Scientist: What surface does this binder cover on its target, a DUF3592 domain-containing protein from Bacteroides reticulotermitis?

The target is MKNIYKWTPIILLSGVILAFALKNTYYNIILKKRGTCVKAKVFNVYRAGRKGTMNIEYEFKVNDITYTNSDMGSDEVGDTISVVYLPNDPTINRPSNILHIDCNNHK

The starting minibinder is MSEEDKIMFILLKSLVESVIELFENNASPDEEFINTVVSYFELIAEYNPEFRDIVEKFLKRRNKRTRRRDIIEDLEDIAEKLEEELE

Predicted structure:
Amino acid sequence: MKNIYKWTPIILLSGVILAFALKNTYYNIILKKRGTCVKAKVFNVYRAGRKGTMNIEYEFKVNDITYTNSDMGSDEVGDTISVVYLPNDPTINRPSNILHIDCNNHK
Amino acid sequence: MSEEDKIMFILLKSLVESVIELFENNASPDEEFINTVVSYFELIAEYNPEFRDIVEKFLKRRNKRTRRRDIIEDLEDIAEKLEEELE
């Protein structure tokens, strides 16, 4: 009972993390259902974390607006990759291979 | 450390690891999410001195370390330190 101030922010943080995980899952589902494929260019690569996980930074254009993002990947600077974005908000996007979408055969 | 404190640190370690996993599995980590996590770390540290010691360096450097790779590295350090407190 008297320790409620020690526990309350921990419990609230748990809820925030869960809410964000659900939001991310929802956006991945919407990207698969309603996303649009585009070609993007990898302009930077880096390793993250102590495991050294390879990450890429990429850019693409929608209606003359350039969007950039980062994600896991082993591509090299200068490579072209396929990215899936939401037409009503292209800031929501992911590489097609992470979503398991084949943009070359996508209807 | 008391049994309650052990349970609390186990949960904190799990939460930090969940944040790391979200960053690794989400290409576009929301800056709002990270700022929210930092705010809760600060609040938890206010009431939990041992957690403050663990996160102090991360909180001091947060304004200087804005890249995804730096944030993941810092969170991994925190998880490691929490594990050390449980041993």

Colleague: It covers a largely hydrophobic helical stretch, plus more polar strands and loops. Every outcome here is a prediction drawn from a modelled complex, with neither structure nor binding measured.

Scientist: Could the replacement L12R cost the binder some of its grip?

Colleague: Yes, the predicted grip loosens sharply. The binder's L12, in helix 1, rests against target I10. With arginine, no reliable bound arrangement emerges, perhaps because a charge suits that greasy patch poorly.

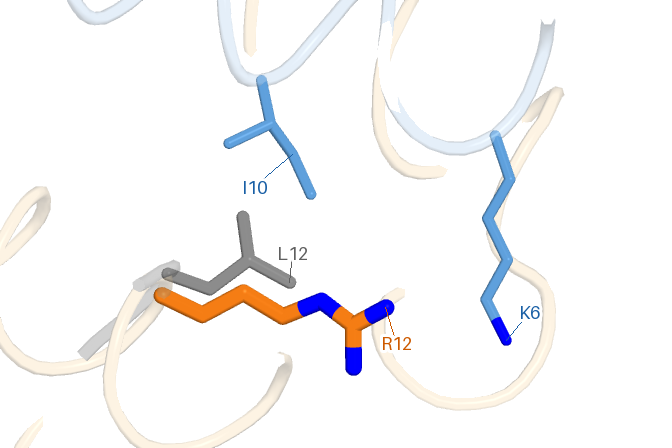
L12R near target K6 and I10, with the old side chain gray, the new one orange and target residues blue. Dashes in these pictures mark polar contacts in a single prediction; the description keeps to bonds found in a majority of the models.

Scientist: How does L22Y+L43I affect recognition of the target?

Colleague: Predicted recognition looks essentially the same. Tyrosine in helix 1 keeps leucine's contacts with target F20 and A21, and isoleucine in helix 2 still meets target P9. The starting design remains the incumbent.

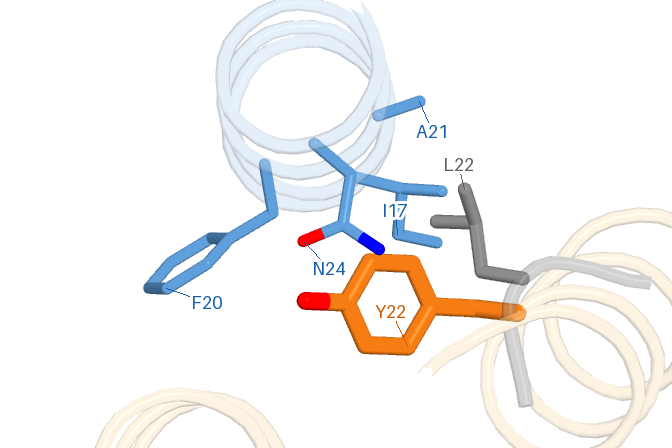
L22Y beside target F20 and A21.

Scientist: Does binding get worse or better with E24Q+A27N+L43I?

Colleague: Better, the prediction says, so this becomes the incumbent. Binder position 24, which only grazed target M72, now hydrogen-bonds to the target's A48 backbone. Loop position 27 trades packing against target R94 for a hydrogen bond to the N93 backbone, while I43 stays on target P9. The new amides plausibly help, though neither is tested alone.

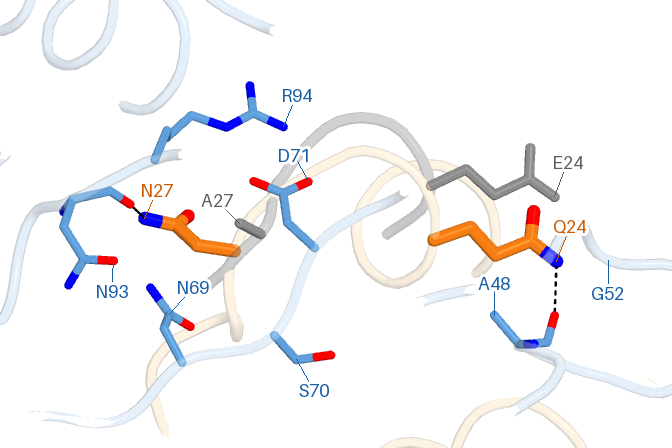
A27N and E24Q near target A48, N93 and R94.

Scientist: If the incumbent acquires R68K+E76A, which way does binding move?

Colleague: Downward, in the model. In helix 4, lysine preserves arginine's hydrogen bond to the target's S70 backbone. Alanine gives up glutamate's packing on target G49 and R50 and its bond to the R50 backbone, which seems the likelier cost.

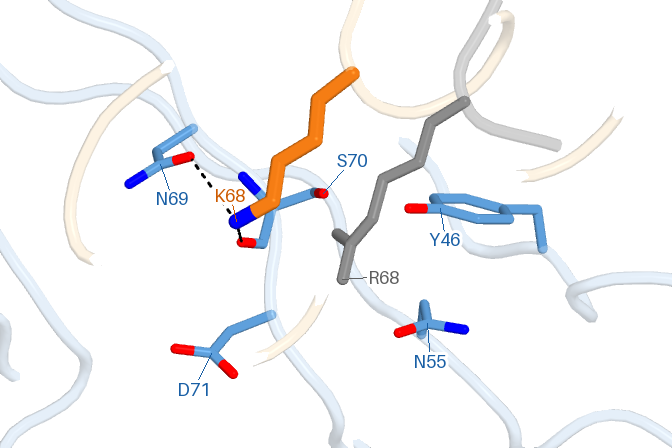
R68K beside target N69 and S70.

Scientist: Is N26G+R68K+E76D worse at binding than the incumbent?

Colleague: No, it is predicted to be about equivalent, and is not kept. Glycine loses the loop's contact with target N24, and lysine again holds target S70. Aspartate retains glutamate's contacts and adds a salt bridge to target R50, though the binder's D77 and E80 lose theirs.

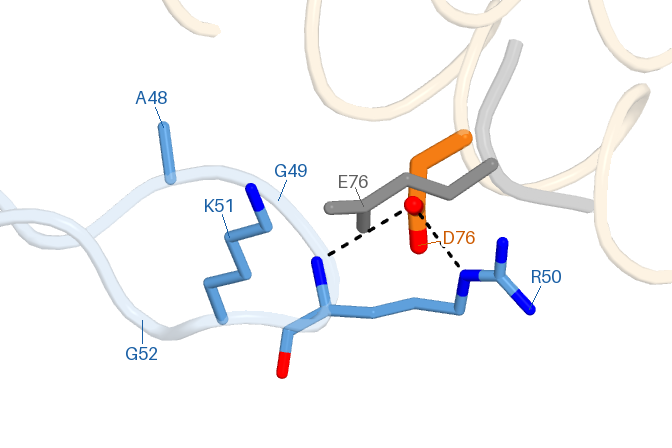
E76D beside target G49 and R50.

Scientist: Would N25V+I43Y be a step backward?

Colleague: No, the prediction is more like standing still. Valine, ending helix 1, loses a backbone hydrogen bond to target R94, while tyrosine still meets target P9. Other contacts come and go, and the incumbent stays.

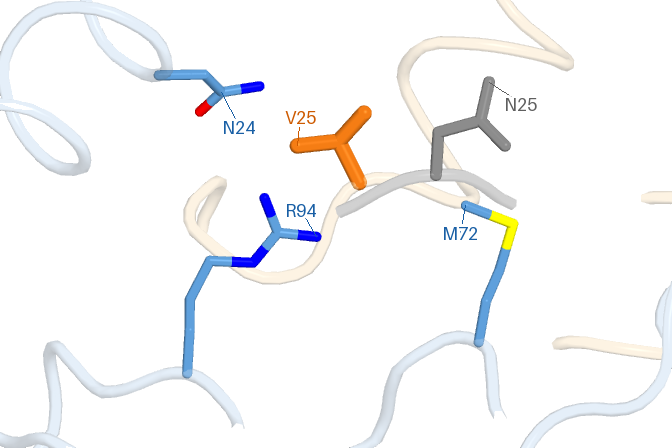
N25V near target N24 and R94.

Scientist: Could N27K+I44R weaken the grip?

Colleague: Yes, the modelled grip loosens greatly, leaving no dependable pose. The binder's N27 bonds to the target's N93 backbone, and its I44, in helix 2, covers target P9 and I10. A positive charge near target R94 or against that hydrophobic pair could be responsible.

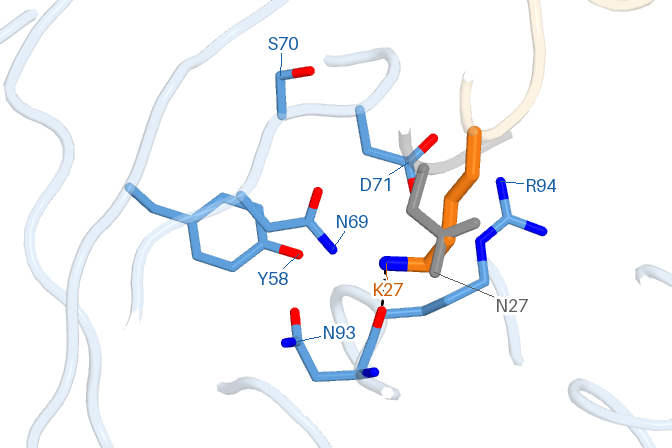
N27K near target N93 and R94.

Scientist: What does I7E do to recognition?

Colleague: Essentially nothing, by the prediction, so it is left behind. Glutamate in helix 1 lies against target W7 as isoleucine does, suggesting this spot can accommodate a charge.

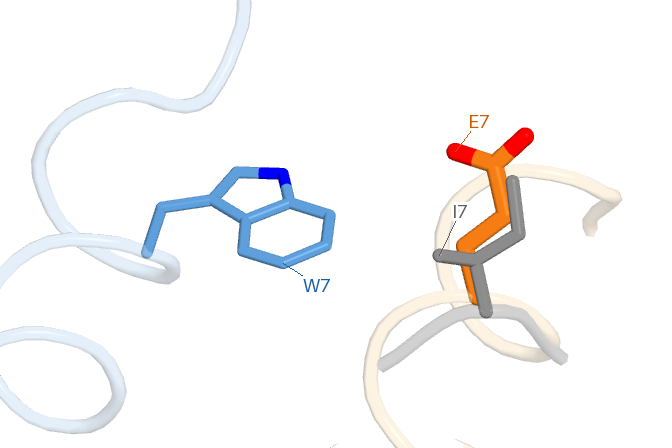
I7E beside target W7.

Scientist: Is binding worse or better with L12A?

Colleague: Much worse, most likely. Alanine makes no lasting contact where leucine reaches target I10. Taken with the arginine round, this suggests the position needs both bulk and hydrophobic character.

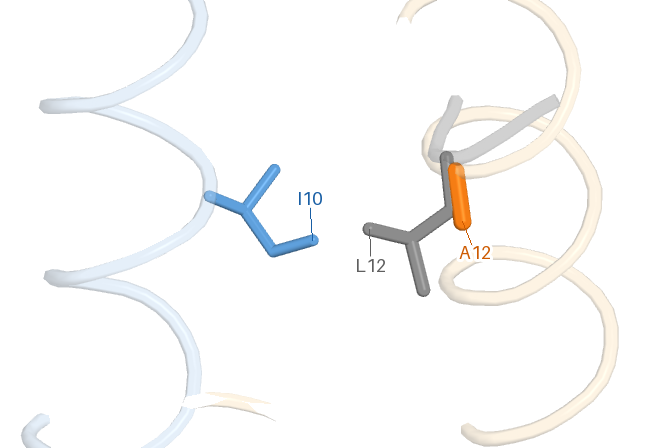
L12A near target I10.

Scientist: Suppose the incumbent takes on M8W+E73F+D77K. Where does binding go?

Colleague: Steeply downward, in the prediction. Tryptophan keeps methionine's contacts with target K6, W7 and I10, adding a bond to the K6 backbone. In helix 4, phenylalanine loses a faint contact with target G49 and R50, and lysine forfeits the R50 salt bridge. Charge reversal or crowding might explain it, but this round cannot separate them.

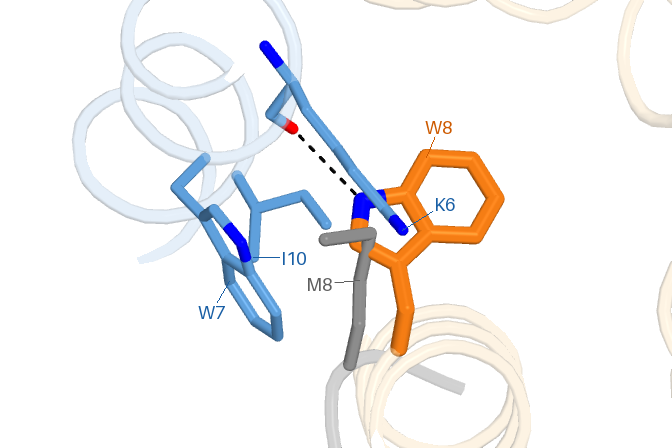
M8W beside target K6, W7 and I10.

Scientist: Does R68L+E76H bind worse than the incumbent?

Colleague: Yes, it is predicted to be far worse. Leucine cannot supply arginine's hydrogen bond to the target's S70 backbone, and histidine leaves target G49 and R50 for K51. Helix 4 thus loses two polar attachments, and either may matter.

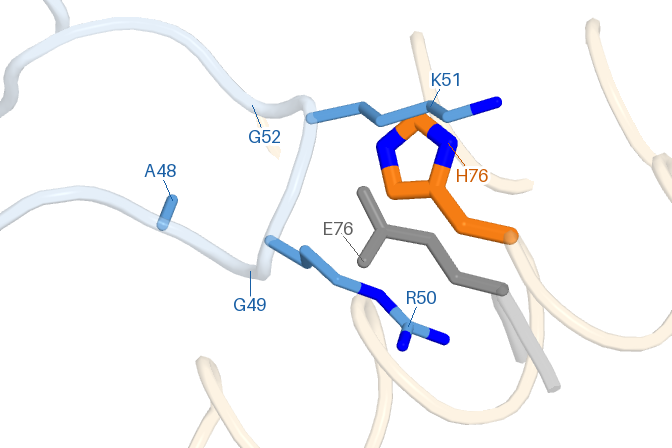
E76H near target G49, R50 and K51.

Scientist: Would Y40R set the binder back?

Colleague: Yes, predicted binding worsens greatly. The tyrosine in helix 2 spans target P9, L12, L13 and V16, whereas arginine reaches only the leucines. A broad ring probably suits this nonpolar surface better than a flexible, charged chain.

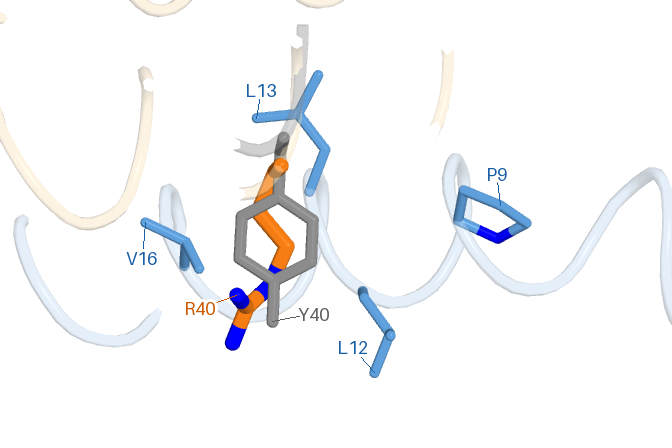
Y40R beside target P9, L12, L13 and V16.

Scientist: Could Y47V+E76D cost some grip?

Colleague: No, the predicted grip tightens, giving a new incumbent. Valine in helix 2 keeps tyrosine's contacts with target Y5 and K6, and aspartate adds its salt bridge to target R50. The binder's N25 and N27 gain hydrogen bonds to target N24, while its Q24 lets go of target A48. E76D also appeared in a neutral round, so it cannot simply take the credit.

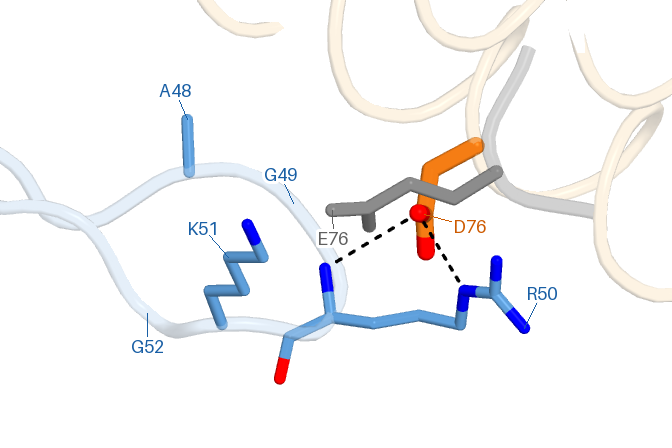
E76D beside target G49 and R50.

Scientist: How is recognition affected by L15A+E83G?

Colleague: Predicted recognition suffers. The binder's L15, in helix 1, nestles against target L13, S14 and I17, which alanine hardly reaches. Glycine removes a salt bridge from helix 4 to target R50. Either loss could account for the decline.

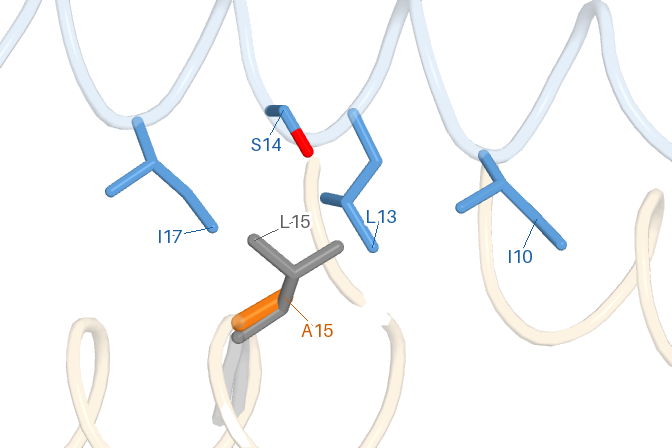
L15A near target L13, S14 and I17.

Scientist: And does V19A make binding worse or better?

Colleague: Better, most likely, and it becomes the incumbent. Alanine in helix 1 only brushes target I17, where valine makes firm contact. However, the binder's F33 now reaches I17, its T36 meets target F20, and its R68 bonds to the target's S70 backbone. Perhaps the smaller side chain lets its neighbours settle closer.

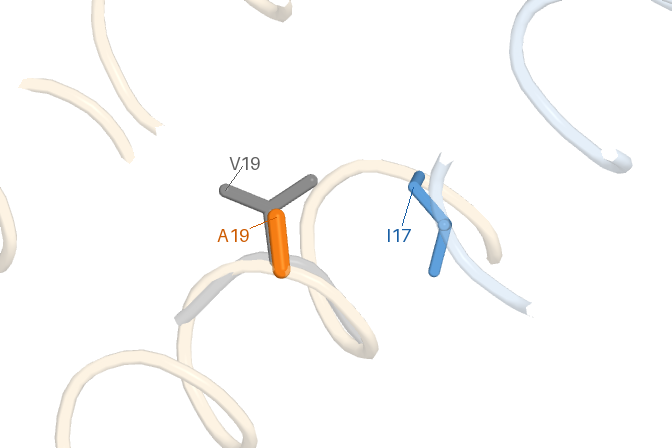
V19A near target I17.

Scientist: If the incumbent acquires P29G+Y40R, which direction does binding take?

Colleague: Far downward, in the model. Glycine loses the loop proline's contact with target T91. Arginine touches target L12, L13 and V16, as tyrosine does in this incumbent, so its contacts alone explain little. Still, Y40R was very costly by itself earlier.

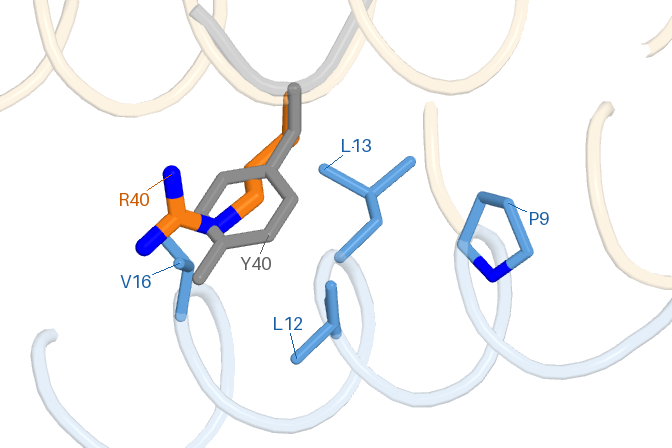
Y40R beside target L12, L13 and V16.

Scientist: Is S18W+Y40V a weaker binder than the incumbent?

Colleague: Yes, much weaker by prediction. Tryptophan in helix 1 presses on target I17, which serine only skims, while the binder's F33 loses that contact. Valine keeps target L12 and L13 but misses V16. Hydrophobicity alone may be insufficient at position 40, though tryptophan could share the blame.

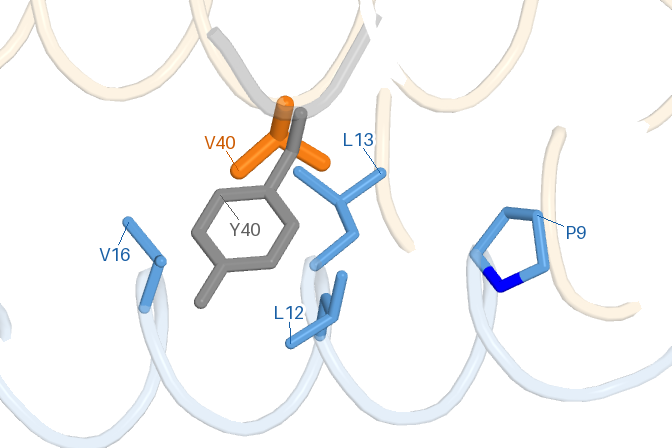
Y40V near target L12, L13 and V16.

Scientist: Would I7V+N25K+E83L be a step backward?

Colleague: Yes, predicted binding falls a long way. Valine still meets target W7, but leucine drops the salt bridge to target R50. Lysine trades hydrogen bonds with target N24 and R94 for contact with M72, and the binder's neighbouring N27 loses bonds to target N24 and N93. Disruption of that network is a plausible cause.

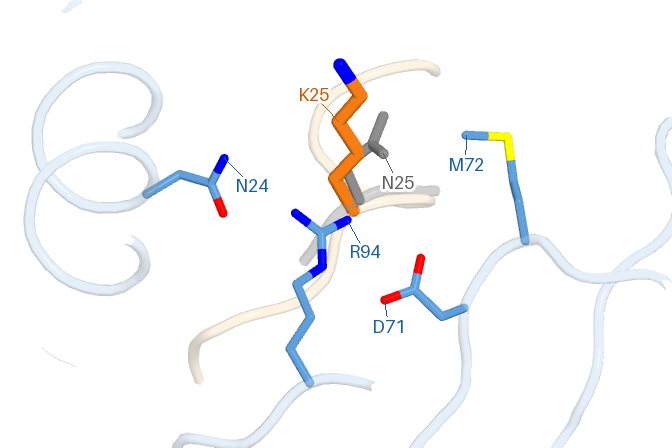
N25K near target N24, M72 and R94.

Scientist: Which design comes out best overall?

Colleague: The one carrying V19A+E24Q+A27N+L43I+Y47V+E76D, which is predicted to bind far better than the start.

Its sequence is MSEEDKIMFILLKSLVESAIELFQNNNSPDEEFINTVVSYFEIIAEVNPEFRDIVEKFLKRRNKRTRRRDIIEDLDDIAEKLEEELE

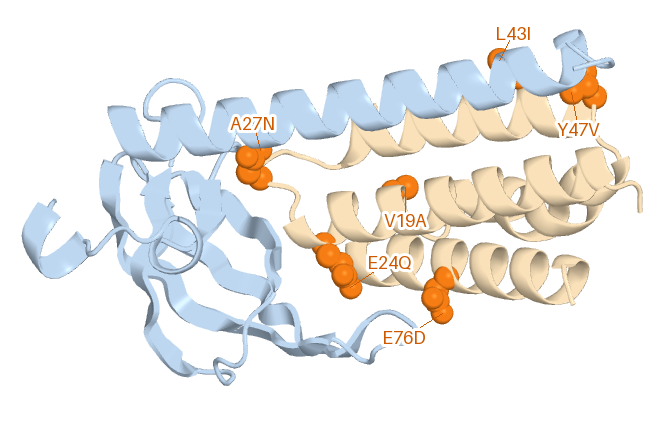
The final complex, with the target pale blue, the binder pale orange and side chains that differ from the start as orange spheres.

Scientist: So what does this target want from a binder?

Colleague: Along the target's hydrophobic helix, the predictions favor a substantial nonpolar side chain at binder position 12, tyrosine at 40 and a small residue at 19. Less certainly, they favor keeping the binder's L15 and I44.

On the polar side, evidence from combined replacements points to asparagine at binder position 27, arginine or lysine at 68 to reach the target's S70 backbone, and acidic residues at 76 and 83 facing target R50.

Binder positions 7 and 43 look more forgiving. The predictions argue against arginine on the hydrophobic stretch, shrinking position 12 or 40, and removing acidic groups around target R50.